# Shaping a nanobody interface for a DUF2188 protein

The target is a DUF2188 domain-containing protein from Gammaproteobacteria.

Target sequence: MPYFIYNIDPKKQLTYLDNNPNYREAREQARGLRAAQAEDDKGTIKIVFAQNQNEAERLLQATREAPVIGDD

Starting nanobody: DVQLVESGGGLVQPGGSLRLSCAASGDISSIDAMGWYRQAPGKQRELVATIDHHGGTSYADSVKGRFTISRDNAKNTVYLQMNSLRPEDTAVYYCNAEKLENPNIMDDYWGQGTLVTVSS

Here is the predicted structure of the unmutated complex.
């Protein structure tokens, strides 16, 4: 399963950046992206372990909107 | 939530030393790694050093042999020992913590930064 790299801006918009099958490489890439962010940039670089891009976005949406009232 | 508080910055002469501290508090049990970034005026921020929860370390080439990152597990504090300081090390130094929020998502947190000025 790949590691997906996203930016989540303060308005909760997701921007796909890249993916990598290797966690260590994805972590290094995310660190590089965080270094490149301006100090006043409020976006967050996240790594998501998921089967595909659709699942990665589903996981990110569930985490960022509100506490999930899970099974009811 | 994780809170990071940096300290130890200041004014120092070239060739001097400083030790930065970054104390982590809050929901810290799943922190996977911590590290230091720095940003000099008018320059892009750069990764300086990292330490993971197994004690593995890495350094930017510009600081190897001069800077040492370490961790005090009992205090949940990461240190950056900066020796042989040069004017080009002048920057705001930011602590960063990488945290596994759940089995699928790695997030990160920033401190407020601490200023290091190296000037004769």
């Amino acid at each position: 399963m790949p590691y997906f790299i996203y930016n989540i801006d303060p308005k909760k918009q997701l921007t796909y950046l890249d993916n990598n099958p290797n966690y260590r490489e994805a972590r290094e890439q995310a660190r590089g992206l965080r270094a490149a962010q301006a100090e006043d940039d409020k976006g967050t670089i996240k790594i998501v372990f998921a089967q595909n891009q659709n699942e990665a976005e589903r996981l990110l949406q569930a985490t960022r909107e509100a506490p999930v009232i899970g099974d009811d | 939530d994780v809170q990071l508080v940096e300290s130890g910055g200041g004014l120092v002469q070239p060739g001097g030393s400083l030790r930065l501290s970054c104390a982590a508090s809050g929901d810290i049990s799943s922190i996977d790694a911590m590290g230091w970034y720095r940003q000099a005026p008018g320059k892009q921020r750069e990764l300086v050093a990292t330490i993971d929860h197994h004690g593995g370390t890495s350094y930017a080439d510009s600081v190897k042999g001069r800077f040492t990152i370490s961790r005090d597990n009992a205090k949940n504090t990461v240190y950056l020992q900066m020796n042989s300081l040069r004017p080009e090390d002048t920057a705001v130094y930011y602590c960063n913590a990488e945290k596994l929020e759940n089995p699928n998502i790695m997030d990160d947190y920033w401190g407020q930064g601490t200023l290091v000025t190296v000037s004769s």

However plausible they seem, all structures and binding effects described here are computed, not measured.

## The arginine-rich helix

The first mutant, T50W+E98F, is predicted to impair binding severely. In the starting design, binder T50 in CDR2 rests against target R31, while binder E98 in CDR3 forms salt bridges with target R31 and R34. The mutant has no reliable modelled pose. Losing the negative charge and crowding the helix with aromatic rings are both possible causes. The starting sequence remains the working design.

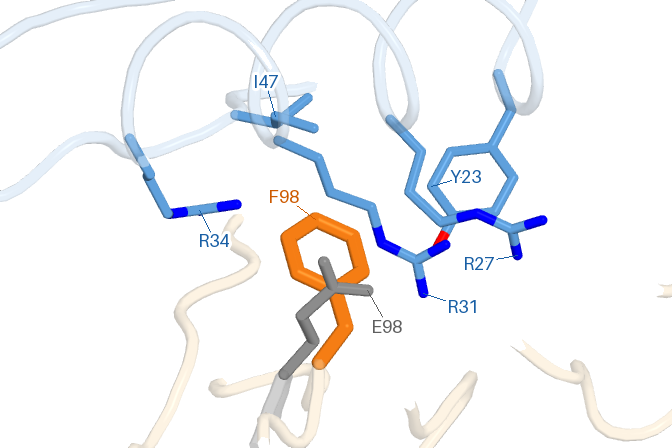
E98F, with the old side chain in gray, the new one in orange, and target residues including R27, R31 and R34 in blue. Here and below, any dashes link polar atoms that lie close in one sampled model; only those that persist from model to model count as bonds in the text.

## The CDR3 loop along the target strand

A33V+N104R+D107T is predicted to be beneficial. Binder R104 keeps the asparagine's hydrogen bonds to the backbone of target F49, and its longer, positive side chain adds packing against F49 and a salt bridge to target E55. Binder T107 still touches target K46 but gives up the salt bridge, which binder E101 now supplies. In CDR1, V33 only grazes target R27 and R31. The arginine offers the clearest explanation, although its effect is not isolated. All three mutations enter the working design.

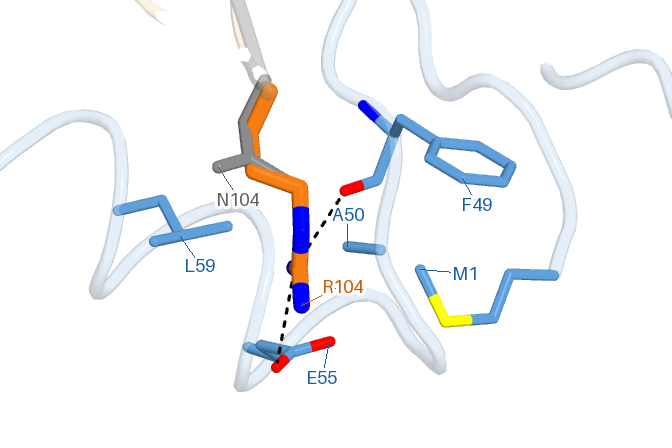
N104R beside target F49, E55 and L59.

M106F+T107I is expected to reduce affinity sharply. Binder M106 normally lies against target R27 and makes a backbone hydrogen bond with target I47, while binder T107 touches target K46. A rigid ring or the loss of the threonine hydroxyl might disturb this stretch, but the mutant cannot be placed with enough confidence to tell.

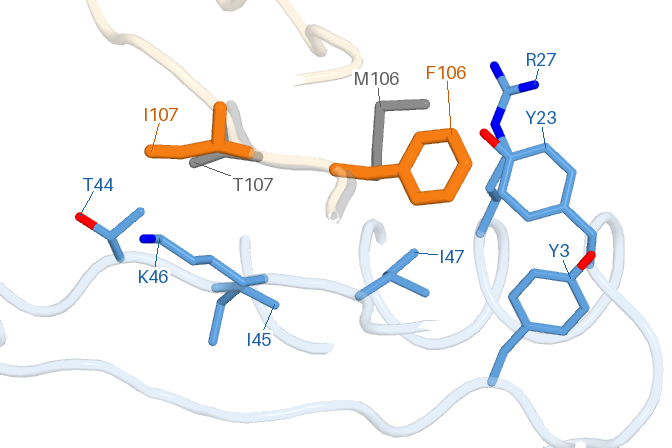
M106F+T107I with target Y23, R27, K46 and I47.

I105L+D108G is predicted to be strongly deleterious. Binder I105 nestles among target K46, V48, L59, L60 and T63, whereas leucine keeps only K46 and T63, leaving the hydrophobic residues behind. Binder G108 gains a backbone hydrogen bond with target I45 but has no side chain to pair with target R34. Both the lost packing and the lost salt bridge could contribute.

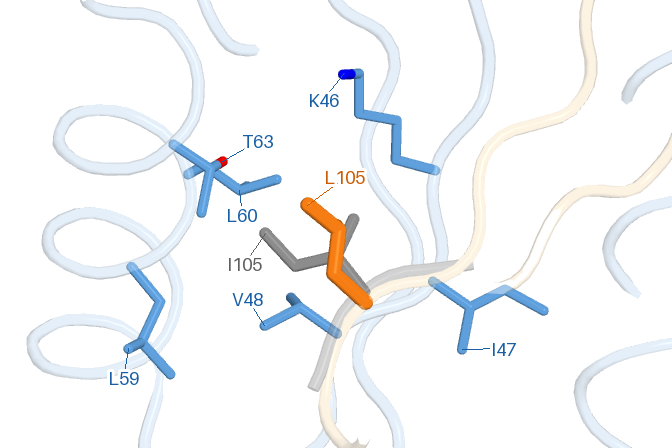
I105L among target K46, V48, L59, L60 and T63.

A large loss of affinity is also expected for R104Y+I105L. Binder Y104 retains the backbone pairing with target F49 but loses the salt bridge to target E55 and the contact with target L59. Binder L105 touches only target K46. Leucine has again let go of the hydrophobic patch, suggesting that the position of a side chain's branch matters even when its size is unchanged.

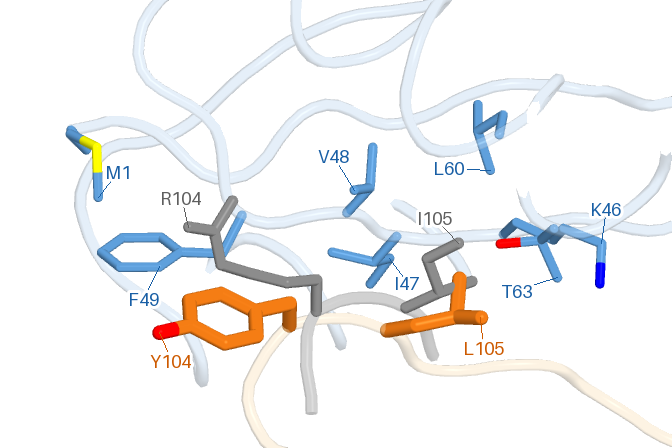
R104Y+I105L near target K46, V48, F49 and L60.

N96W+M106R is predicted to impair binding greatly. Binder R106 keeps the backbone bond to target I47 but moves from target R27 to Y23. Binder position 96 trades a faint contact with target R34 for one with R31, and binder D32 loses its salt bridge to target R27. Extra positive charge may be unwelcome beside these arginines, though the tryptophan's bulk could also be responsible.

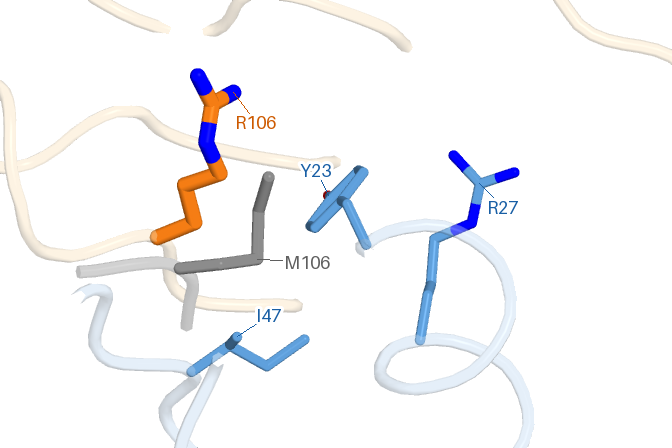
M106R next to target Y23, R27 and I47.

For I105V+T107D, the predicted effect is strongly deleterious. The smaller binder V105 still reaches target V48 and L60, but no longer K46, L59 or T63. Binder D107 regains its salt bridge to target K46 just as binder E101 loses its own. The charge pair thus appears merely to change hands, leaving little to offset the thinner packing.

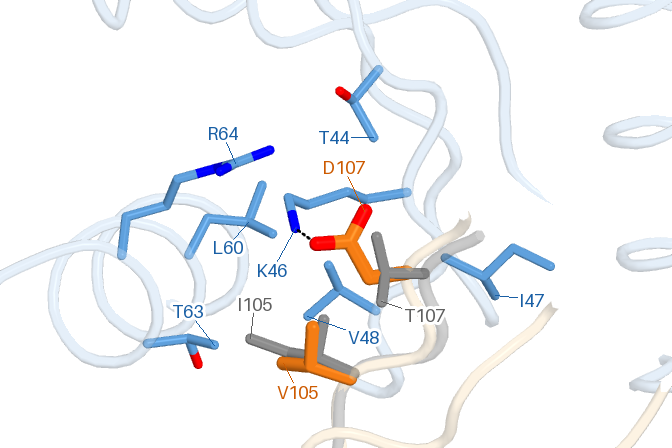
I105V+T107D with target K46, V48, L60 and T63.

## The charged flanks of CDR3

N96D+E101Y+D108K is expected to reduce affinity substantially. It removes the binder carboxylates that pair with target K46 and R34, and puts a lysine where it could repel R34. No dependable pose emerges, so this reading rests on the old contacts. The new acid at binder position 96 does not rescue the combination.

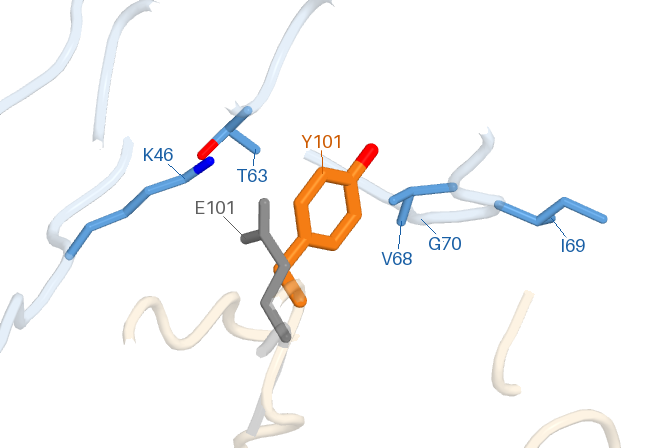
E101Y in the vicinity of target K46, T63 and V68.

E101D+N102K is predicted to be highly deleterious. Binder D101 keeps the negative charge but has no stable target contact, perhaps because aspartate, one methylene shorter than glutamate, falls short of target K46. Binder K102 settles against target T63, which the asparagine only brushed. Meanwhile, binder framework residues Y37, R45 and L47 lose contacts with the target helix, so the changes extend well beyond the mutated sites.

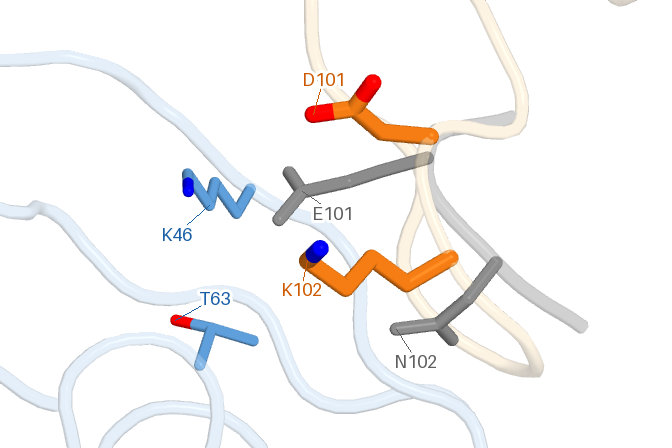
E101D+N102K alongside target K46 and T63.

## Where strand and helix meet

N96S+M106I+T107I is predicted to impair binding markedly. Binder I106 keeps the backbone bond to target I47 and leans on target Y23 instead of R27. Binder I107 still touches target K46, and binder S96 loses only a marginal contact. These local changes explain little, although binder Q44, R45 and L47 also lose contacts with the helix. No single mutation can be blamed.

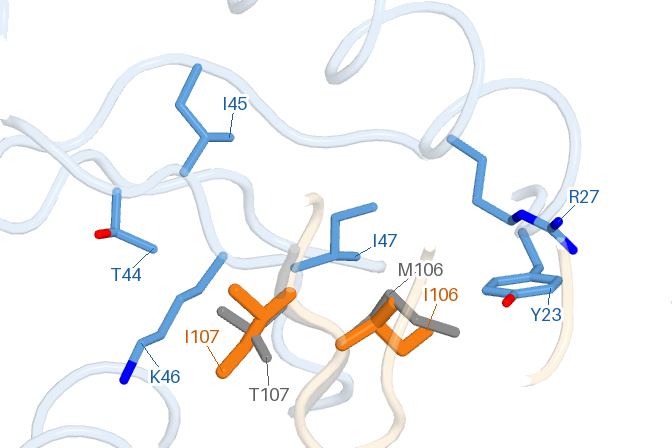
M106I+T107I near target Y23, R27, K46 and I47.

With N96R+T107I, affinity is expected to fall steeply. Binder R96 sits close to the like-charged target R27, and binder I107 contacts target T44 as well as K46. The nanobody shifts, breaking the salt bridge from binder D32 to target R27 and bringing binder R45 near target R31. Repulsion is a reasonable explanation, but the isoleucine may share responsibility.

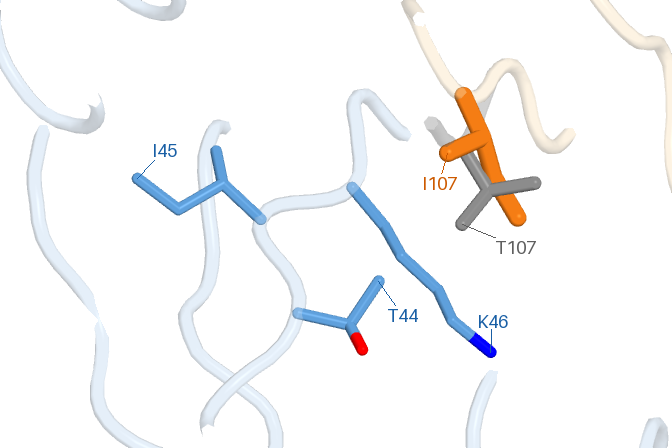
T107I beside target T44, I45 and K46.

## The salt bridges around the loop

N96G+E101Y is predicted to be very deleterious. Tyrosine cannot reproduce the salt bridge between binder E101 and target K46. Glycine may also loosen the base of CDR3, where binder N96 makes only glancing contact with target R34. The mutant's placement is too uncertain to confirm either idea.

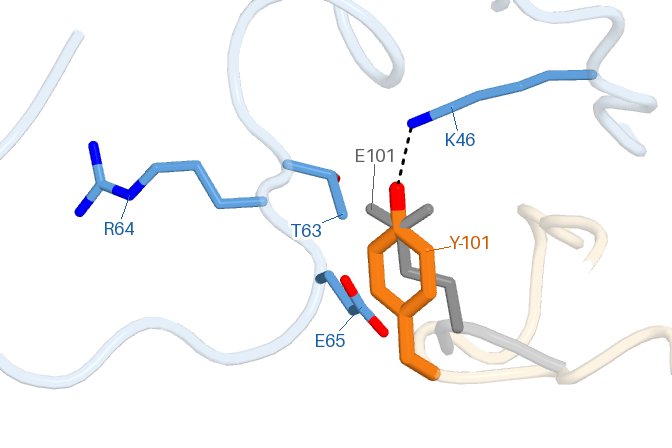
E101Y with target K46, T63, R64 and E65.

R104I+D108W is expected to reduce affinity drastically. In the working design, binder R104 pairs with target E55 and binder D108 with target R34, on either side of the segment that follows the target strand. Hydrophobic replacements can form neither salt bridge, which may be why no convincing pose is found.

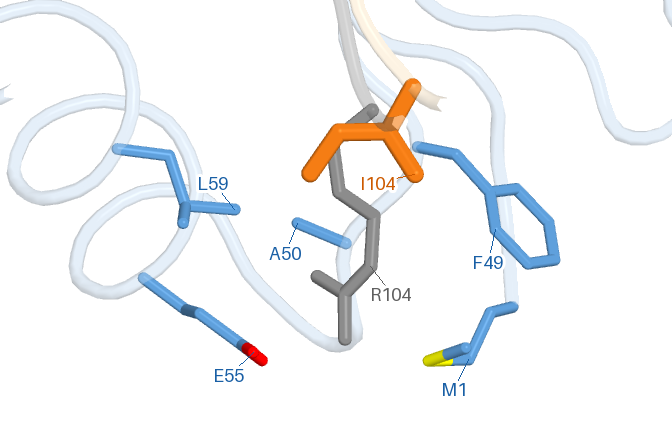
R104I near target F49, E55 and L59.

E98Y+R104V+D108W is likewise predicted to impair binding severely. It removes the same charges along with binder E98, which in the working design bridges to target R27, R31 and R34. Again there is no trustworthy pose to inspect, but the result suggests that aromatic and aliphatic side chains are poor substitutes for this set of charges.

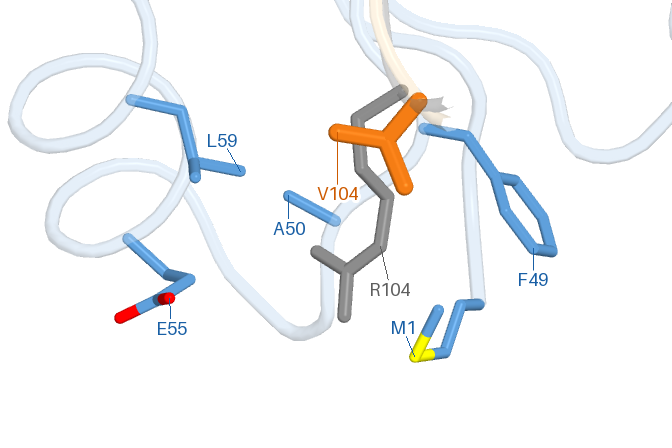
R104V beside target F49, E55 and L59.

## The surface from target Y23 to R34

I31V+M106I is predicted to improve binding. Binder position 31, in CDR1, has no lasting target contact before or after. Binder I106 preserves the backbone bond to target I47 and packs against target Y23, R27 and I47 together, where methionine packed only against R27. A β-branched side chain, which favors an extended backbone, plausibly suits this spot, though an indirect effect of V31 cannot be excluded.

M106I also appeared in the unfavorable N96S+M106I+T107I, where its packing was limited to target Y23, so its fit seems to depend on the accompanying mutations. I31V and M106I both join the working design.

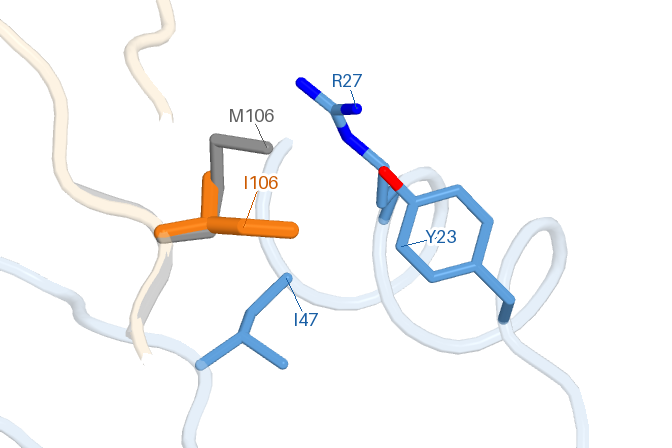
M106I among target Y23, R27 and I47.

Against this updated design, N96T+D108L is predicted to be strongly deleterious. Binder L108 touches target A30 and R34 and gains a backbone bond to target I45, while binder T96 makes no persistent contact. However, target R34 loses its salt bridges to binder positions 98 and 108, and now has the positive binder R45 nearby. The added packing apparently cannot make up for the poorer charge balance.

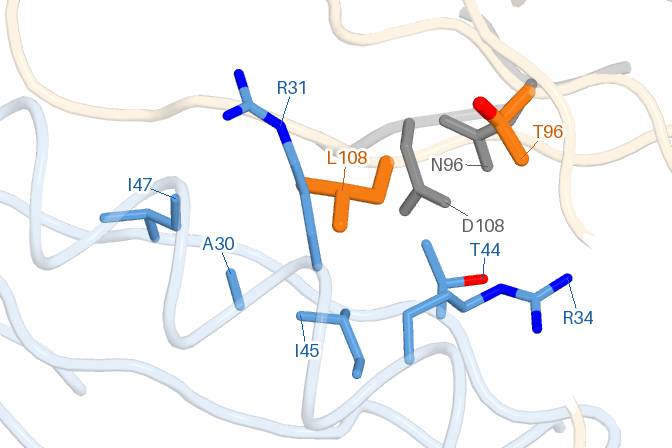
N96T+D108L with target A30, R31, R34 and I45.

## What the target wants from a binder

The best design overall carries I31V+A33V+N104R+M106I+D107T. It is predicted to bind far better than the starting nanobody, and its interface is modelled with confidence.

Final nanobody: DVQLVESGGGLVQPGGSLRLSCAASGDISSVDVMGWYRQAPGKQRELVATIDHHGGTSYADSVKGRFTISRDNAKNTVYLQMNSLRPEDTAVYYCNAEKLENPRIITDYWGQGTLVTVSS

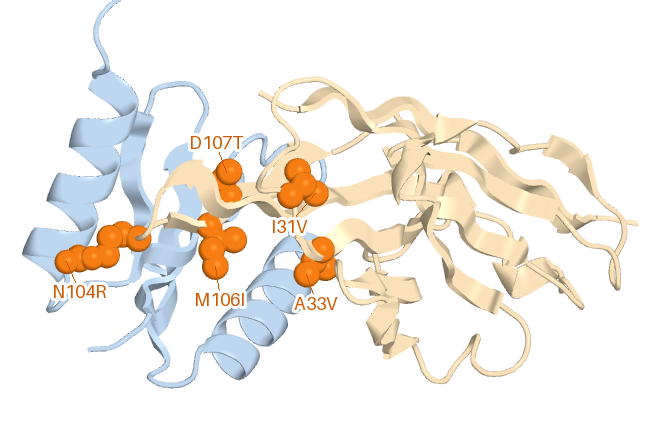
The whole final complex, with the target in pale blue, the binder in pale orange and the side chains that differ from the start as orange spheres.

The predictions favor a binder that meets the target's positive residues with acids. Binder D32, E98 and D108 engage the helix bearing target R27, R31 and R34, and the long glutamate at binder position 101 reaches target K46. Binder framework residues Y37, Q44, R45, L47 and W110 cover the same helix between target R31 and A36.

Along the target strand, the predictions favor backbone pairing from binder positions 104 and 106 to target F49 and I47. The preferred binder side chains are arginine at 104 to reach target E55, isoleucine at 105 for the patch formed by target V48, L59 and L60, isoleucine at 106 against target Y23, R27 and I47, and threonine at 107 beside target K46.

They disfavor mutants that strip away the final design's salt bridges, add positive charge near the target's arginines, reshape binder I105, put isoleucine at binder position 107 or replace binder N96, even though that residue scarcely meets the target. Because every mutant combines several mutations, these preferences for individual positions remain inferences.